Mutations in an antibody Fv modelled against an Acidobacteriaceae integrase domain protein

The target was an integrase DNA-binding domain-containing protein from Acidobacteriaceae, with the sequence: MALTIEEIENAKPKDKKYKLADGGGLCLLIQPWGGKFWLWRYRFDGTEKNMTFGEYPLIGPKDARELHFAAKKLLASGINPMAERKAEAEAKQQEVKVLQREADNSFEKVARKWWAW

The starting Fv, with VH and VL each numbered sequentially, was: VH: EVQLVESGGGLVQPGGSLRLSCAASGFSISNYPIHWVRQAPGKGLEWVAYIYAGTNAAYYADSVKGRFTISADTSKNTAYLQMNSLRAEDTAVYYCARGLLDEFIVSDSLEYWGQGTLVTVSS VL: DIQMTQSPSSLSASVGDRVTITCRASQSTDDELAWYQQKPGKAPKLLIYSDTNLQSGVPSRFSGSRSGTDFTLTISSLQPEDFATYYCQQKGSNATYTFGQGTKVEIK

All structures and binding outcomes described here were computed predictions, not measurements.

The first variant carried VH Glu103→Phe in CDR-H3. The starting design, which served as the current lead, could not be placed reliably on the target, so Glu103 had no assignable contacts. The variant was predicted to underperform it. Its placement was also uncertain, leaving no structural explanation, and the mutation was not kept.

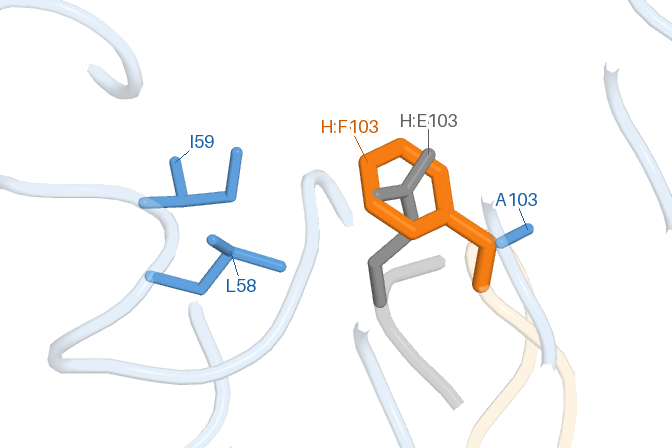
VH Glu103→Phe is shown with target Leu58, Ile59 and Ala103, with the old side chain gray, the new one orange and target residues blue, as in all close-ups. These views use one predicted model apiece and draw its polar contacts as dashes; the discussion ignores those that don't recur across predictions.

VH Phe104→Gln replaced the neighbouring CDR-H3 aromatic, likewise without known partners, with a polar amide. Predicted affinity for the target went down. No dependable binding mode emerged to show why, and the starting design remained the current lead.

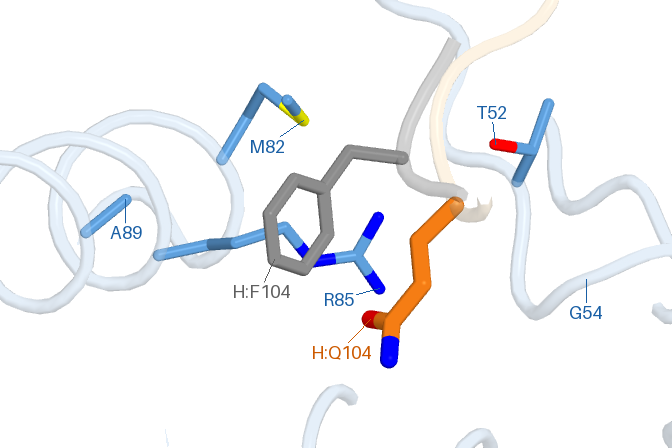
VH Phe104→Gln is shown with target Thr52, Met82, Arg85 and Ala89.

VH Tyr59→Asn shortened a CDR-H2 residue whose contacts were also undefined. Modelled recognition of the target was poorer than in the current lead. The complex was again too uncertain to interpret, and Tyr59 was retained.

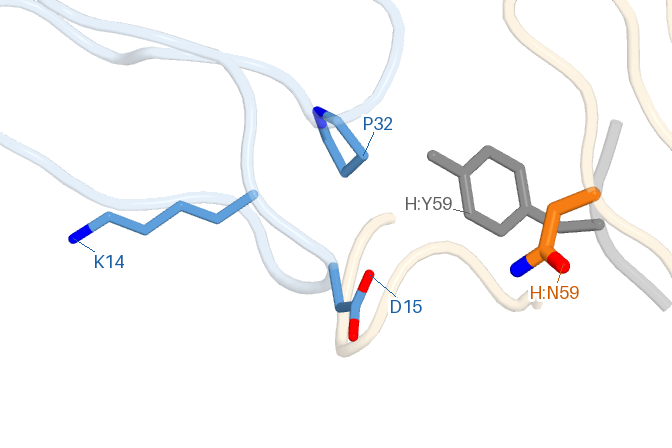
VH Tyr59→Asn is shown with target Lys14, Asp15 and Pro32.

The next variant combined VH Gly99→Asn, Glu103→Phe and Phe104→Ile, all at CDR-H3 positions with no established contacts. It was predicted to gain substantially in affinity and became the current lead. A defined interface appeared, in which Phe103 lay against Arg85, Lys86 and Ala89 of a target helix. Ile104 also met Arg85 and Lys86, and its backbone hydrogen-bonded to that of Thr52 in a target strand. Asn99 only grazed target Trp33. The two hydrophobic side chains probably suited the nonpolar stems of arginine and lysine, while the β-branched isoleucine may have favoured an extended backbone. Glu103→Phe had not helped alone, so the gain was attributable only to the combination.

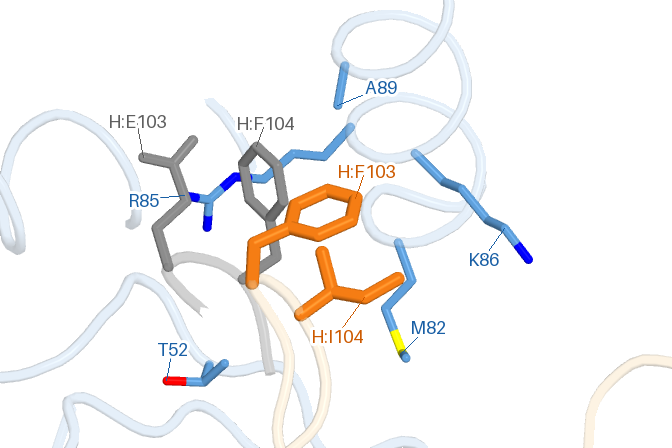
VH Phe104→Ile and Glu103→Phe are shown with target Thr52, Met82, Arg85, Lys86 and Ala89.

VH Asp108→Gln neutralised a CDR-H3 residue that formed a salt bridge with Lys17 in a target loop. The modelled interaction was greatly weakened, and the mutation was discarded. The Fv no longer had a reliable position on the target. Glutamine can hydrogen-bond to lysine but cannot balance its charge, which suggested that this ion pair helped anchor the complex.

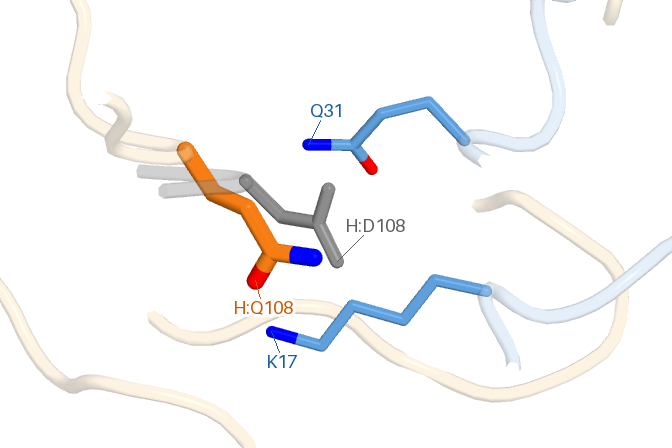
VH Asp108→Gln is shown with target Lys17 and Gln31.

VH Tyr50→Lys was tested together with VL Asp31→Leu. Tyr50, in CDR-H2, rested against target Trp33, whereas Asp31, in CDR-L1, had no consistent partner. Binding was expected to decrease sharply relative to the current lead, and neither mutation was kept. The binding mode became uncertain. Lysine would be a poor substitute for an aromatic ring beside tryptophan, and both changes made the Fv more positive against a lysine-rich surface, but their effects could not be separated.

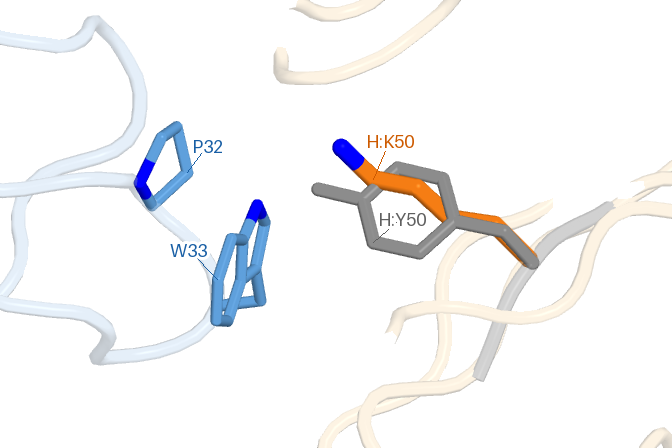
VH Tyr50→Lys is shown with target Pro32 and Trp33, with the variant superimposed on the earlier design's pose.

Another variant joined VH Tyr50→Gln and Phe103→Asp with VL Ala95→Phe. Tyr50 contacted target Trp33, and Phe103 the target helix. Ala95, in CDR-L3, sat against target Asp15 and Pro32 and shared a backbone hydrogen bond with Asp15. The set was predicted to fall far short of the current lead and was dropped. No credible complex was obtained. Losing two aromatic contacts, or crowding the space occupied by alanine, could each have contributed.

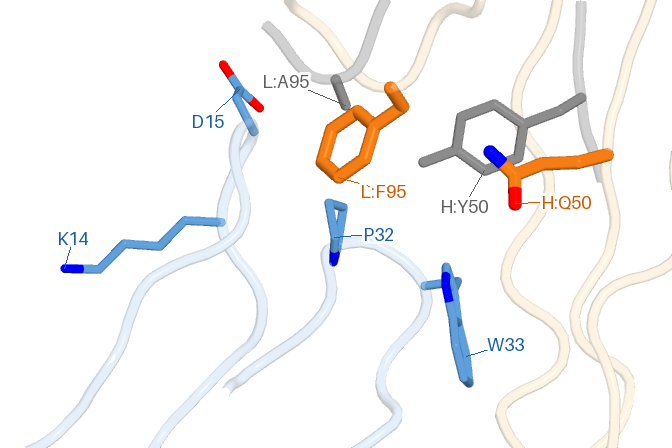
VL Ala95→Phe and VH Tyr50→Gln are shown with target Lys14, Asp15, Pro32 and Trp33.

VH Pro33→Ile in CDR-H1 was combined with VH Ala57→Gly and Tyr59→His in CDR-H2. Pro33 and Ala57 both touched target Trp33, while Tyr59 lay against target Pro32 and hydrogen-bonded to its backbone. Computed affinity dropped steeply, leaving the current lead unchanged. Ile33 still reached the tryptophan, but Gly57 and His59 made no lasting contacts. VH Leu101 also lost Trp33, and VH Phe103 lost Lys86. The smaller residues at 57 and 59 probably loosened the enclosure around this target loop, although no mutation was isolated.

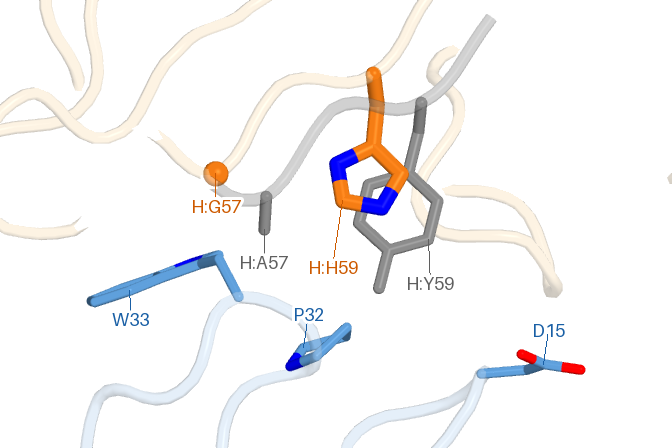
VH Tyr59→His and Ala57→Gly are shown with target Asp15, Pro32 and Trp33.

VH Leu101→Ile in CDR-H3 was paired with VL Asn94→Arg in CDR-L3. Leu101 contacted target Trp33, and Asn94 was only marginally in contact with target Asp15. Predicted recognition improved, and this variant became the current lead. Ile101 retained Trp33 and also reached Phe37 on a target strand, while Arg94 remained at the fringe of Asp15. A better fit between the two aromatics was a plausible explanation, but a contribution from the arginine could not be excluded.

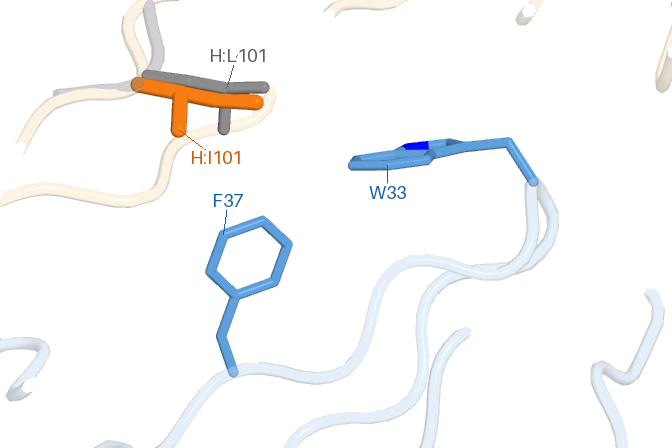
VH Leu101→Ile is shown with target Trp33 and Phe37.

VH Ile105→Gly removed a CDR-H3 side chain that only brushed target Thr52 and Met82. The variant was predicted to lose much of its affinity and was not retained. Gly105 kept just the faint Thr52 contact. VH Ile104 lost both its backbone hydrogen bond to Thr52 and its contact with Arg85, although the VH Phe103 backbone gained a hydrogen bond to Arg85. Ile105 therefore seemed to support the shape of the loop, which flexible glycine would hold less well.

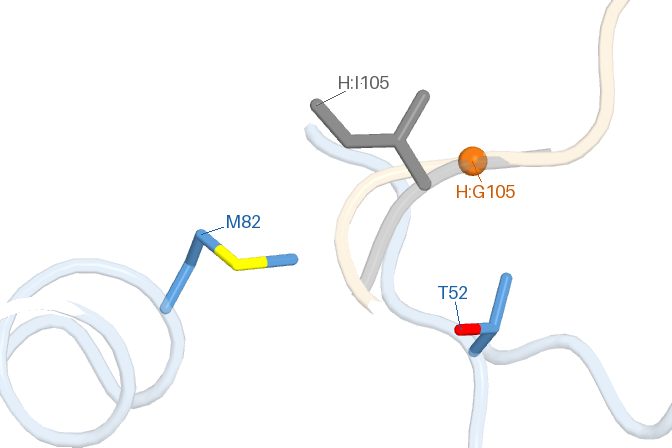
VH Ile105→Gly is shown with target Thr52 and Met82.

VH Ile101→Arg, Asp102→Asn and Phe103→Leu altered consecutive CDR-H3 residues. Ile101 bridged target Trp33 and Phe37, Asp102 lightly touched Thr52, and Phe103 covered Arg85, Lys86 and Ala89. The predicted interaction was weakened, and the current lead stood. Arg101 kept Phe37 and formed a salt bridge with target Glu55 but lost Trp33. Asn102 stayed peripheral, Leu103 only skimmed Thr52, Arg85 and Ala89, and VH Asp108 gained a hydrogen bond to target Gln31. The new polar contacts apparently did not compensate for the reduced hydrophobic contact.

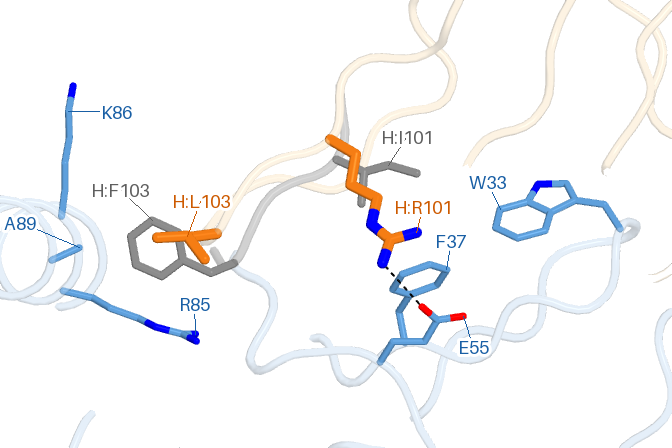
VH Phe103→Leu and Ile101→Arg are shown with target Trp33, Phe37, Glu55, Arg85, Lys86 and Ala89.

VL Lys91→Ser shortened a CDR-L3 residue that had slight contact with target Gln31 and Pro32. Binding was expected to increase, and the variant became the current lead. Ser91 had no persistent target contact, but VH Ile104 now also engaged target Met82. The contacts gave no direct explanation. Removing a long, positive side chain may have eased crowding or repulsion and allowed CDR-H3 to settle.

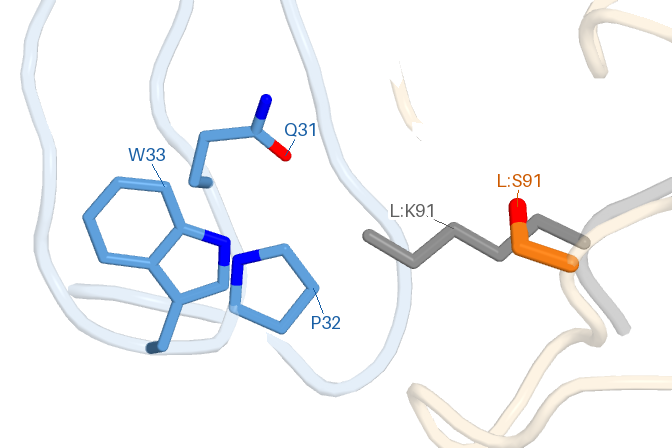
VL Lys91→Ser is shown with target Gln31, Pro32 and Trp33.

VL Glu32→Asp trimmed a CDR-L1 residue that formed a salt bridge with target Lys17. The variant was predicted to roughly match the current lead and was not adopted. Asp32 preserved the bridge, VL Asp30 gained contact and a salt bridge with Lys17, and VL Asp31 paired with target Arg41. Either acid appeared adequate at position 32. The extra ion pairs brought no clear benefit, perhaps because water competes effectively for exposed charges.

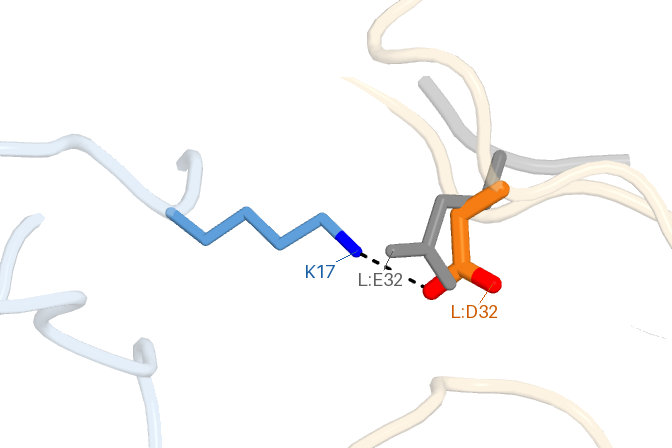
VL Glu32→Asp is shown with target Lys17.

VH Tyr52→Ile exchanged a CDR-H2 ring lying against target Trp33 for a branched aliphatic group. Predicted affinity went down markedly, and Tyr52 was retained. Ile52 still touched Trp33, but VH Thr55 lost its hydrogen bond to the Trp33 backbone, VH Ala57 lost contact with Trp33, and VH Val106 lost target Leu29. VL Ser56 gained a hydrogen bond to target Lys86. Hydrophobicity alone seemed insufficient here, probably because the flat ring also positioned the surrounding residues.

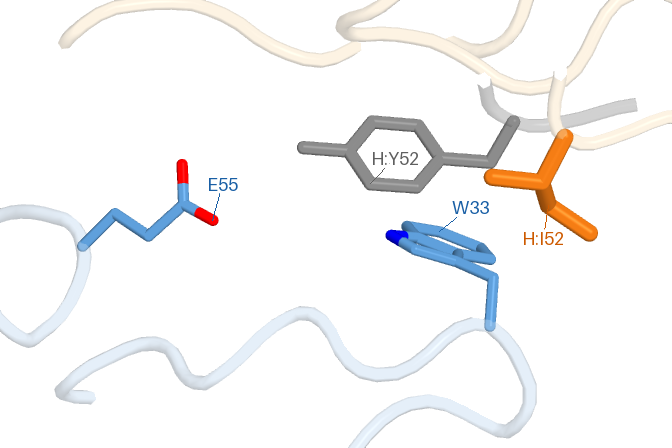
VH Tyr52→Ile is shown with target Trp33 and Glu55.

VL Ser93→Ala removed the hydroxyl from a CDR-L3 residue at the edge of target Asp15 and Lys16. Modelled recognition was about equal to that of the current lead, which was kept. Ala93 made no regular contact, suggesting that the serine had contributed little.

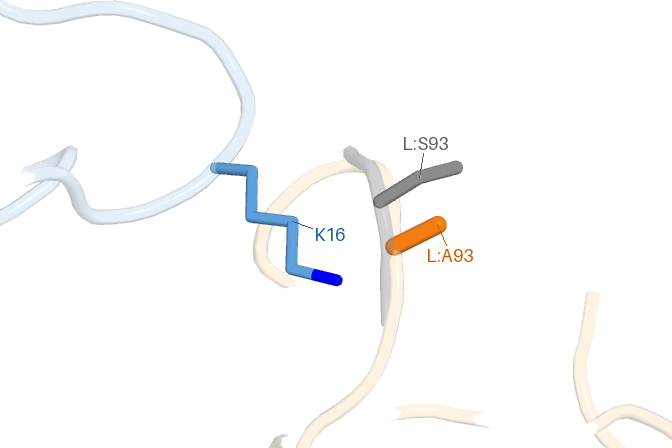
VL Ser93→Ala is shown with target Lys16.

The best design overall carried VH Gly99→Asn, Leu101→Ile, Glu103→Phe and Phe104→Ile, together with VL Lys91→Ser and Asn94→Arg. It had a confidently modelled interface and was predicted to bind far better than the starting design. Its sequence was: VH: EVQLVESGGGLVQPGGSLRLSCAASGFSISNYPIHWVRQAPGKGLEWVAYIYAGTNAAYYADSVKGRFTISADTSKNTAYLQMNSLRAEDTAVYYCARNLIDFIIVSDSLEYWGQGTLVTVSS VL: DIQMTQSPSSLSASVGDRVTITCRASQSTDDELAWYQQKPGKAPKLLIYSDTNLQSGVPSRFSGSRSGTDFTLTISSLQPEDFATYYCQQSGSRATYTFGQGTKVEIK

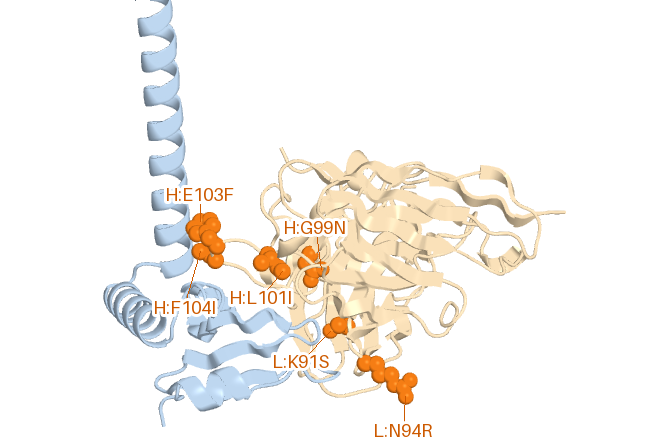
The final complex is shown with the target in pale blue, the Fv in pale orange and the side chains that differ from the start as orange spheres.

Taken together, the predictions favoured close enclosure of the target's Pro32–Trp33 loop. VH Pro33, Tyr50, Tyr52, Ala57 and Ile101 surrounded Trp33, while VH Thr55 and Tyr59 hydrogen-bonded to the loop backbone. Tyrosine was preferred at 52, and every variant that replaced Tyr50 or Tyr59 also fared worse.

The predictions also favoured a hydrophobic CDR-H3 spanning the target's strands and helix. This comprised Ile101 against Phe37, an aromatic at 103 against Arg85, Lys86 and Ala89, Ile104 pairing its backbone with Thr52, Ile105 beside Met82, and Val106 against Leu29, Phe37 and Thr52. At the target's Asp15–Lys17 loop, the favoured arrangement placed acids opposite the lysines, with VH Asp108 and either acid at VL 32 facing Lys17, and VL Asp31 facing Lys16. VL Ala95 provided a backbone hydrogen bond to Asp15, and serine was preferred to lysine at VL 91. The changes to avoid, on these predictions, were neutralising VH Asp108, placing glycine at VH 105, stripping the aromatic rings around Trp33, and trading hydrophobic CDR-H3 contacts for additional polar ones.